The target is the ribosomal silencing factor RsfS from a Chloroflexota bacterium. Its binding site spans strand, helix and loop residues, and mixes aromatic and aliphatic side chains with several acidic ones. All structures and binding outcomes described here come from computation, and none has been measured.

Target sequence: MDSIEMAREIAEIISDKKGADIVILDTGKVSTITDYFVIATVESERQSKAVIEEIEKKLKTHRKLPMSVDGEANSGWVLLDYGDVIVHIFDPGTRDFYDLEDLWSNAPVVVRMQ

The binder is a nanobody, numbered sequentially along its chain. Starting sequence: QVQLVESGGGLVQAGGSLRLSCAASGSLSSFRVVGWYRQAPGKQRELVAVILPFGLLRYADSVEGRSTISSDNAKNTVYLQLSSLKPEDTAVYYCNALDPSGPRDDGEGNYWGQGTQVTVSS

Backbone model:
Amino acid sequence: MDSIEMAREIAEIISDKKGADIVILDTGKVSTITDYFVIATVESERQSKAVIEEIEKKLKTHRKLPMSVDGEANSGWVLLDYGDVIVHIFDPGTRDFYDLEDLWSNAPVVVRMQ
Amino acid sequence: QVQLVESGGGLVQAGGSLRLSCAASGSLSSFRVVGWYRQAPGKQRELVAVILPFGLLRYADSVEGRSTISSDNAKNTVYLQLSSLKPEDTAVYYCNALDPSGPRDDGEGNYWGQGTQVTVSS
């Protein structure tokens, strides 16, 4: 599973769990930190837990484990670092506050899902 | 528990510059976000500048181009350099740090200093 396949799989998992405003940024075009950001919004702690658990479960079947998982489901911002892909799960207020898409506006948008 | 102590505030004339410091009792490199907010009388607290994961910097539009945030991890200190100061910059400036776990039920994880006053006279 290459990095774009992993990013797309993560986006589909989030969409299946009713996550909103899902974006894949090609950060590798503008930075050496990682290849892709996956950014999404969840509305509750329960939804955040469900999304995180399903991502970890499905990526484990592809032998992909996160290098780190920062933030608890109720923190408003969970960061899953898979190395080549970094996943950002926000509540709506925290997403608007930090506005990572603006900071990375020079990175191409590969996927945008509602 | 982590303590944040701001310093460097004061009275400055418009067009002047000021450097704020925030000393942390713990390691700054362990926090996900560190930075500065401000609150003017009768207004909501607003972001001024933050250091985000991967070394990204975010500035409020009102201070972009006139401010620089930086850190010295060896001294556990975050700095905010403000220049071309305007009376509108008058506020209490607060240091903030968010640990990787985020806020927890016991109030840990999101730390605020007590603030330092900046007053810009015309």

In the starting design, CDR1 residue Arg32 lies against target Asp70 and Trp77 and hydrogen-bonds to both backbones. In CDR2, Pro53 meets target Trp77 and Leu79, Phe54 meets target Ile33, Leu79 and Ile86, and Leu56 meets target Trp104. Binder Val33 and Leu52 rest on target Tyr98, and framework Tyr37 on target Phe97. Binder Arg58 and Pro100 add hydrogen bonds to the target backbone. Each step mutates the working design, the best binder so far.

Step 1. For the Arg32Leu variant, we would expect weaker binding than the working design's. Leucine cannot donate the hydrogen bonds that arginine makes to the backbone of target Asp70 and Trp77, which may be why the variant has no reliable placement on the target. Arg32 stays.

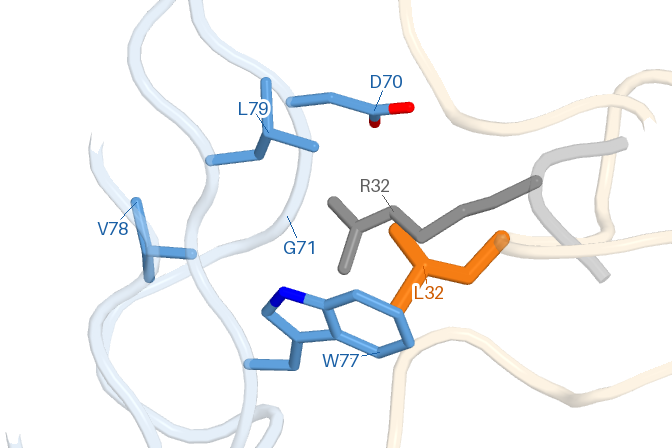
Arg32Leu near target Asp70 and Trp77, with the old side chain in gray, the new one in orange and target residues in blue. Only one of the repeated predictions is pictured each time, with dashes for its possible hydrogen bonds; the discussion ignores those that don't recur across predictions.

Step 2. As for Arg32Glu with Pro100Glu, the binder is predicted to end up binding worse. The pair removes the Arg32 hydrogen-bond donors and alters the CDR3 residue whose backbone bonds to target Gly71. Two new carboxylates near target Asp70 could be repelled, but the complex is too uncertain to show this. Neither mutation is kept.

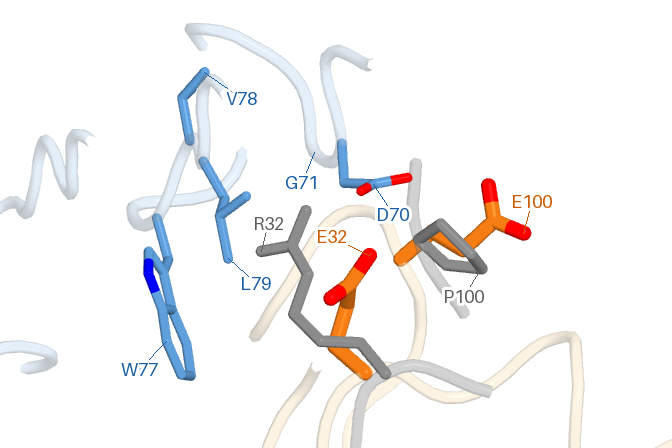
Arg32Glu and Pro100Glu with target Asp70, Gly71 and Trp77.

Step 3. As a result of Arg58Lys and Gly102Ala, predicted affinity increases. In CDR2, Arg58 hydrogen-bonds to the backbone of target Phe97 and Tyr98 and touches Leu103; lysine gives up those bonds and lies against Tyr98 and Leu103. CDR3 position 102 only grazes target Ser75 before and after. The contacts do not clearly explain the gain or assign it to either mutation, and both enter the working design.

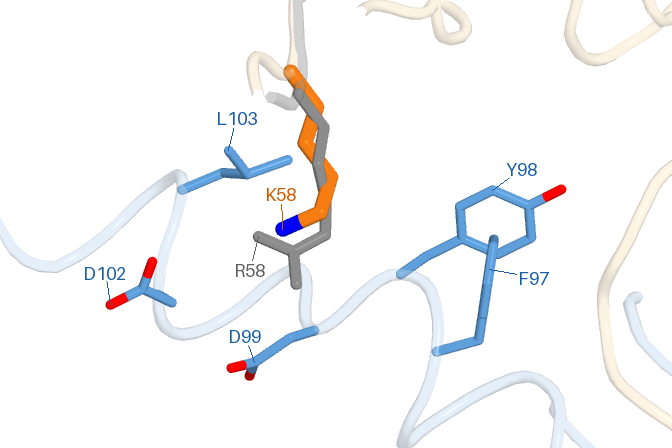
Arg58Lys with target Phe97, Tyr98 and Leu103.

Step 4. In this model, Phe54Ala with Lys58Leu appears to leave the binder worse at binding the target. Alanine removes the ring covering target Ile33, Leu79 and Ile86, while leucine puts a branched, uncharged side chain where lysine meets target Tyr98 and Leu103. Lost hydrophobic contact is a plausible cause, although no dependable complex emerges. Both are discarded.

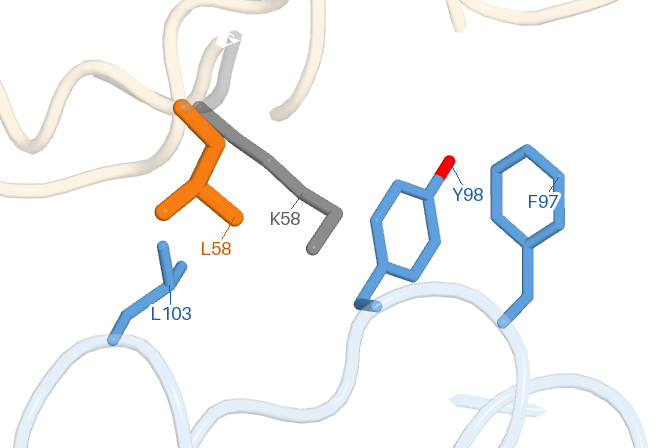
Lys58Leu with target Phe97, Tyr98 and Leu103, the variant overlaid on the earlier design's pose.

Step 5. For the variant carrying Arg32His and Leu57Asn, we would expect binding to be far weaker than the working design's. Histidine is shorter than arginine and mostly neutral, so it probably cannot reproduce the bonds to target Asp70 and Trp77. Leu57 in CDR2 only brushes target Leu103, though its replacement may also contribute. The bound arrangement is uncertain, and the pair is dropped.

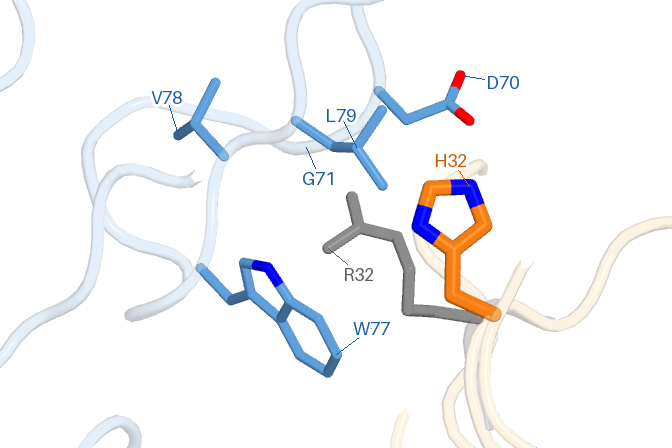
Arg32His with target Asp70, Trp77 and Leu79, the variant overlaid on the earlier design's pose.

Step 6. As for Arg32Met with Lys58Glu, the modelled binder ends up binding far worse. Methionine offers length without the donors for target Asp70 and Trp77, and glutamate reverses the charge beside target Tyr98 and Leu103, near Asp99. Losing two positive charges plausibly suits this acidic site poorly, but the new contacts cannot be assigned. The working design is unchanged.

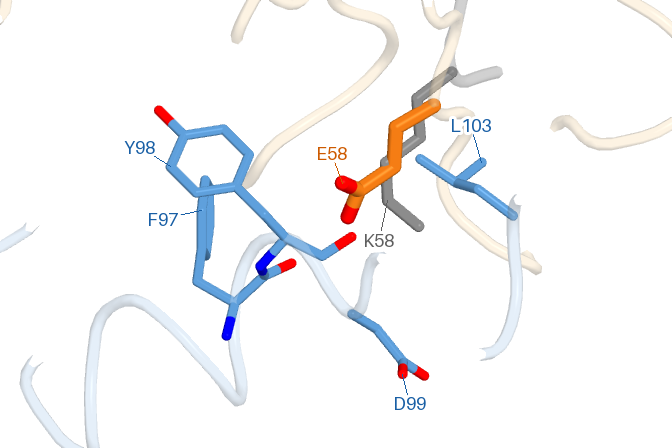
Lys58Glu with target Tyr98, Asp99 and Leu103.

Step 7. After Val33Arg and Ser101Asn, computed affinity holds. Val33 sits against target Trp77 and Tyr98, whereas arginine only skims Tyr98 and Leu103. CDR3 position 101 loses its faint contact with target Glu72. The binder also docks differently, so the tie need not mean that arginine fits where valine sits. Neither mutation is adopted.

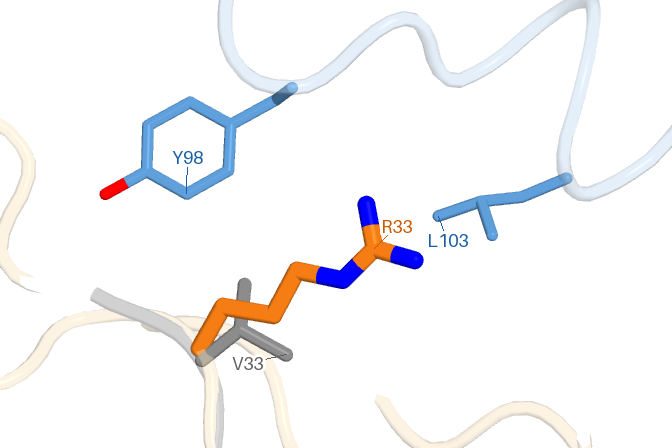
Val33Arg with target Tyr98 and Leu103, the old binder overlaid on the new pose.

Step 8. In this model, Pro100Leu with Arg104Leu appears to leave the binder better at binding the target. Both old CDR3 residues make only glancing contacts in the working design. Binder Leu100 now lies against target Asp70 and Trp77, binder Leu104 meets target Thr94, and both backbones hydrogen-bond to target Ser75. Meanwhile, binder Arg32 loses its backbone bonds and its contact with target Trp77. A more closely seated CDR3 seems to outweigh that loss, and the two leucines are carried forward together.

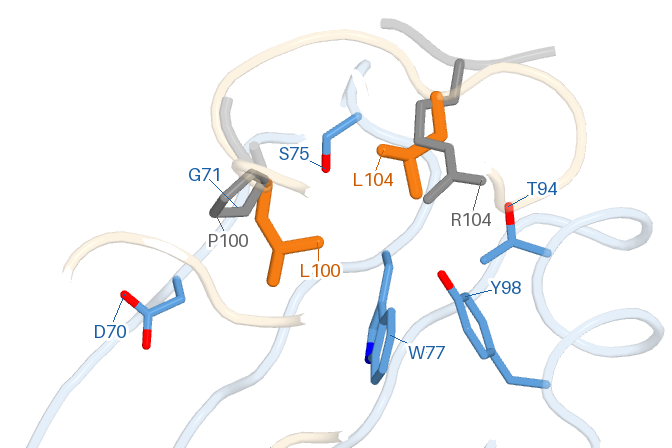
Pro100Leu and Arg104Leu with target Asp70, Ser75, Trp77 and Thr94.

Step 9. For the Pro103Gly variant, we would expect stronger binding than the working design's. Proline merely grazes target Asn74 and Ser75, and glycine only Ser75, so the benefit is probably indirect. Binder Leu100 gains contact with target Leu79, binder Leu104 reaches target Phe97, and binder Lys58 bonds to the backbone of target Tyr98. Backbone bonds from binder Leu104 to target Ser75 and from binder Gly107 to target Tyr98 are lost. A more flexible CDR3 may let its leucines settle onto the hydrophobic surface. Gly103 is kept.

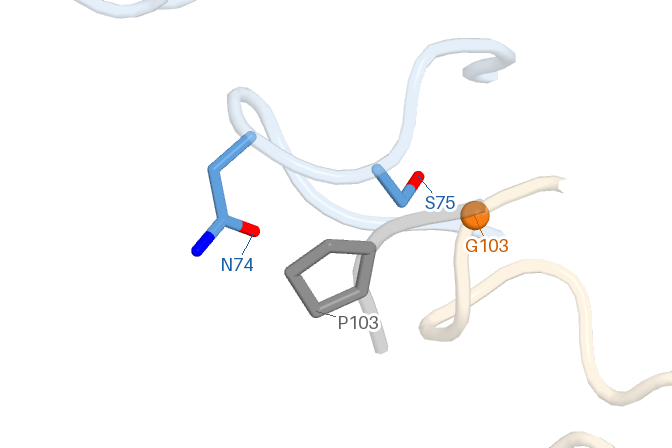
Pro103Gly with target Asn74 and Ser75.

Step 10. As for Arg32Gly, the binder is predicted to end up binding far worse. By this stage Arg32 rests against target Asp70 and forms a salt bridge with it. Glycine can supply neither interaction and may also loosen CDR1. The variant finds no convincing bound position, and arginine remains.

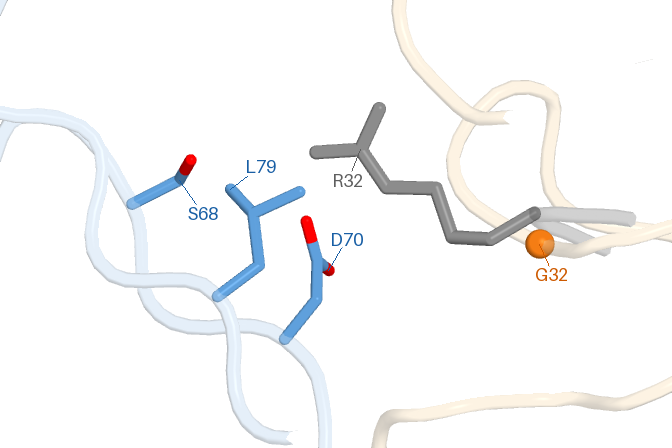
Arg32Gly with target Ser68, Asp70 and Leu79.

Step 11. With Leu57Ile, predicted affinity holds. Either isomer makes only marginal contact with target Leu103, as fits a position at the edge of the interface. The bond from binder Lys58 to the target Tyr98 backbone disappears at no evident cost. The working design retains leucine.

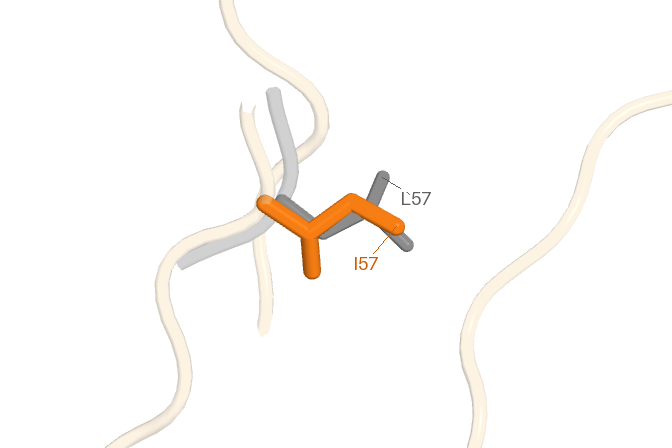
Leu57Ile, with no target residue near enough to be drawn.

Step 12. In this model, Leu104Asp appears to leave the binder far worse at binding the target. Leucine covers target Thr94, Phe97 and Tyr98, whereas aspartate makes no lasting contact, probably because this largely aromatic patch cannot repay the cost of desolvating a carboxylate. Binder Leu100 also trades its bond to target Ser75 for one to Gly71 and leaves target Leu79, while binder Lys58 loses its hydrogen bond. The mutation is rejected.

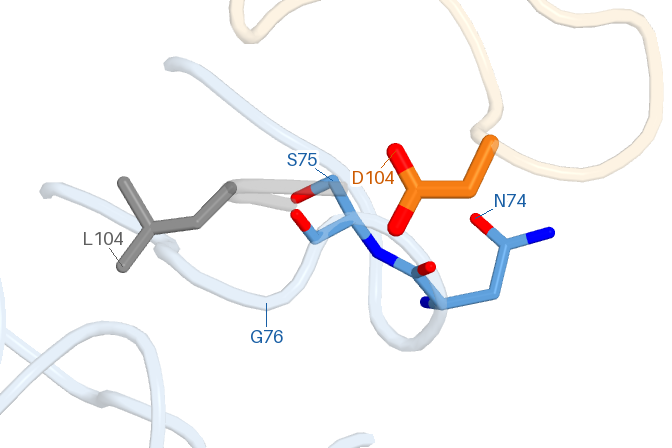
Leu104Asp with target Asn74, Ser75 and Gly76, the old binder overlaid on the new pose.

Step 13. For the variant with Phe54Leu and Leu104Val, we would expect much weaker binding than the working design's. Phe54 spans target Ile33, Leu79, Asp81 and Ile86, and Leu104 reaches the helical patch around target Phe97. Both replacements are hydrophobic but smaller, suggesting that size or shape matters at one or both positions. No trustworthy complex is available to check this, and neither is kept.

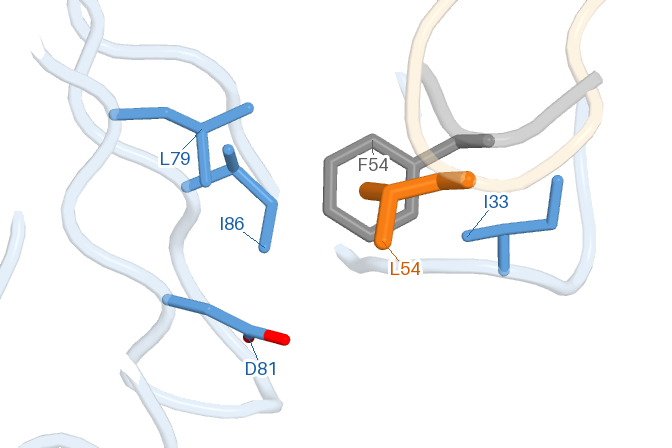
Phe54Leu with target Ile33, Leu79, Asp81 and Ile86.

Step 14. As for Pro53Gly, the modelled binder ends up binding far worse. The proline ring rests on target Trp77 and Leu79 and restricts the CDR2 backbone next to binder Phe54. Glycine removes both contact surface and rigidity, either of which could explain why the docking becomes uncertain. Pro53 stays.

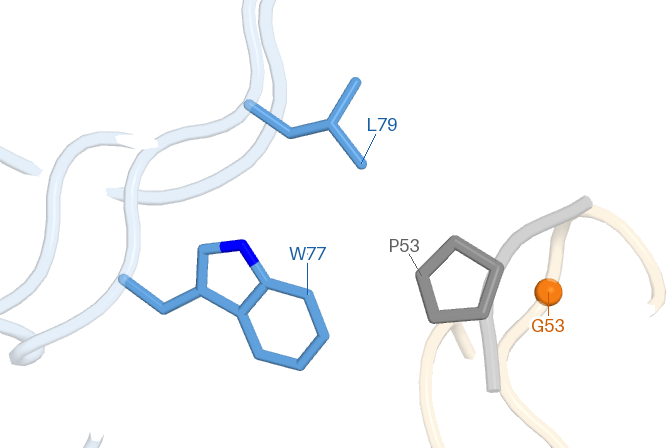
Pro53Gly with target Trp77 and Leu79, the variant overlaid on the earlier design's pose.

Step 15. Following Arg32Lys and Ser101Ala, computed affinity is about unchanged. Lysine preserves the contact and salt bridge with target Asp70, supporting the idea that a long, positive side chain is what this position needs. Alanine, like serine, only skirts target Gly71, Glu72 and Ser75. The pair is not carried forward.

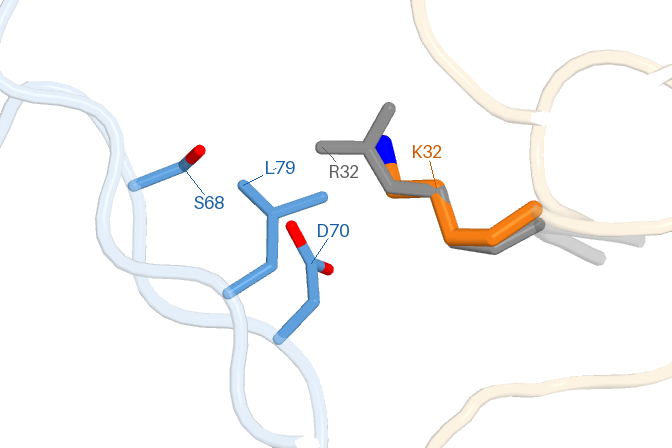
Arg32Lys with target Ser68, Asp70 and Leu79.

Step 16. In this model, Phe54Tyr appears to leave the binder better at binding the target. The ring keeps its contacts with target Ile33, Leu79, Asp81 and Ile86, and a hydrogen bond to Asp81 is added. The hydroxyl likely helps by pairing with the acidic edge of an otherwise hydrophobic patch. Tyr54 joins the working design.

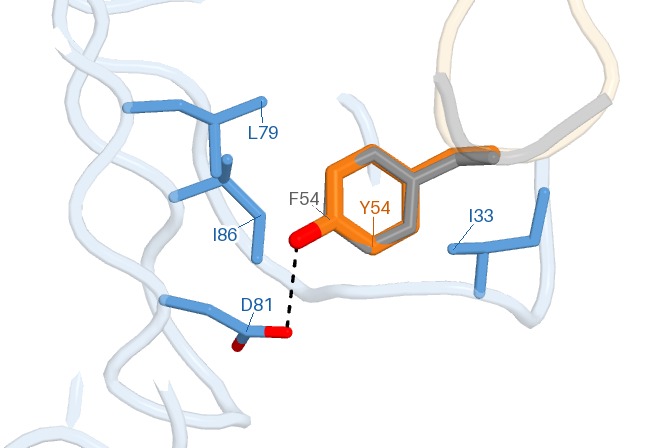
Phe54Tyr with target Ile33, Leu79, Asp81 and Ile86.

Step 17. For the Leu52Phe variant, we would expect binding to be far weaker than the working design's. Leu52 in CDR2 sits against target Tyr98, where a larger, rigid ring may not fit. Crowding remains an inference, since the variant cannot be placed with confidence. Leucine is retained.

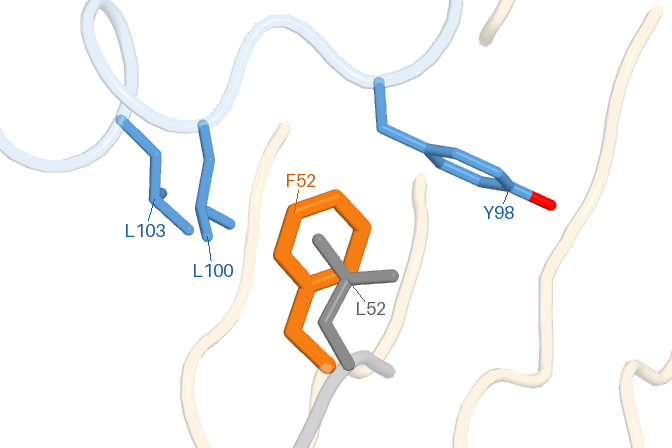
Leu52Phe with target Tyr98, Leu100 and Leu103.

The best design overall is the one from step 16, which is predicted to bind far better than the start and has a confidently modelled interface. It carries Phe54Tyr, Arg58Lys, Pro100Leu, Gly102Ala, Pro103Gly and Arg104Leu.

Final sequence: QVQLVESGGGLVQAGGSLRLSCAASGSLSSFRVVGWYRQAPGKQRELVAVILPYGLLKYADSVEGRSTISSDNAKNTVYLQLSSLKPEDTAVYYCNALDLSAGLDDGEGNYWGQGTQVTVSS

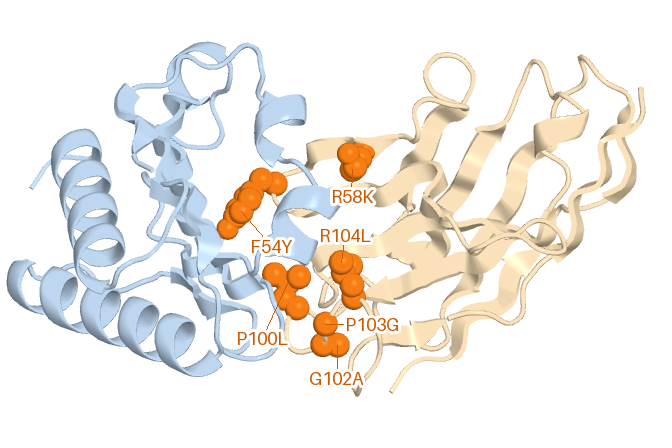
The whole final complex, with the target in pale blue, the binder in pale orange and side chains that differ from the start as orange spheres.

The predictions favor a binder that covers two hydrophobic patches and pairs with the acids beside them. On the strand patch around target Trp77 and Leu79, they favor binder Pro53, Leu100 and an aromatic residue at 54, preferably tyrosine to reach target Asp81. Binder position 32 calls for arginine or lysine opposite target Asp70. On the helical patch, from target Thr94 to Trp104, the interface rests on binder Val33, Tyr37, Lys58 and the leucines at 47, 52, 56 and 104. Glycine at binder position 103 seems to help CDR3 reach both patches, while peripheral positions 57 and 101 appear to tolerate conservative changes.

In the binder, the predictions disfavor losing the positive charge at 32, phenylalanine at 52, glycine at 53 and aspartate at 104. Smaller hydrophobic side chains at 54 and 104, leucine at 58 and glutamate at 58 or 100 also look unfavorable, although that evidence comes only from paired mutations.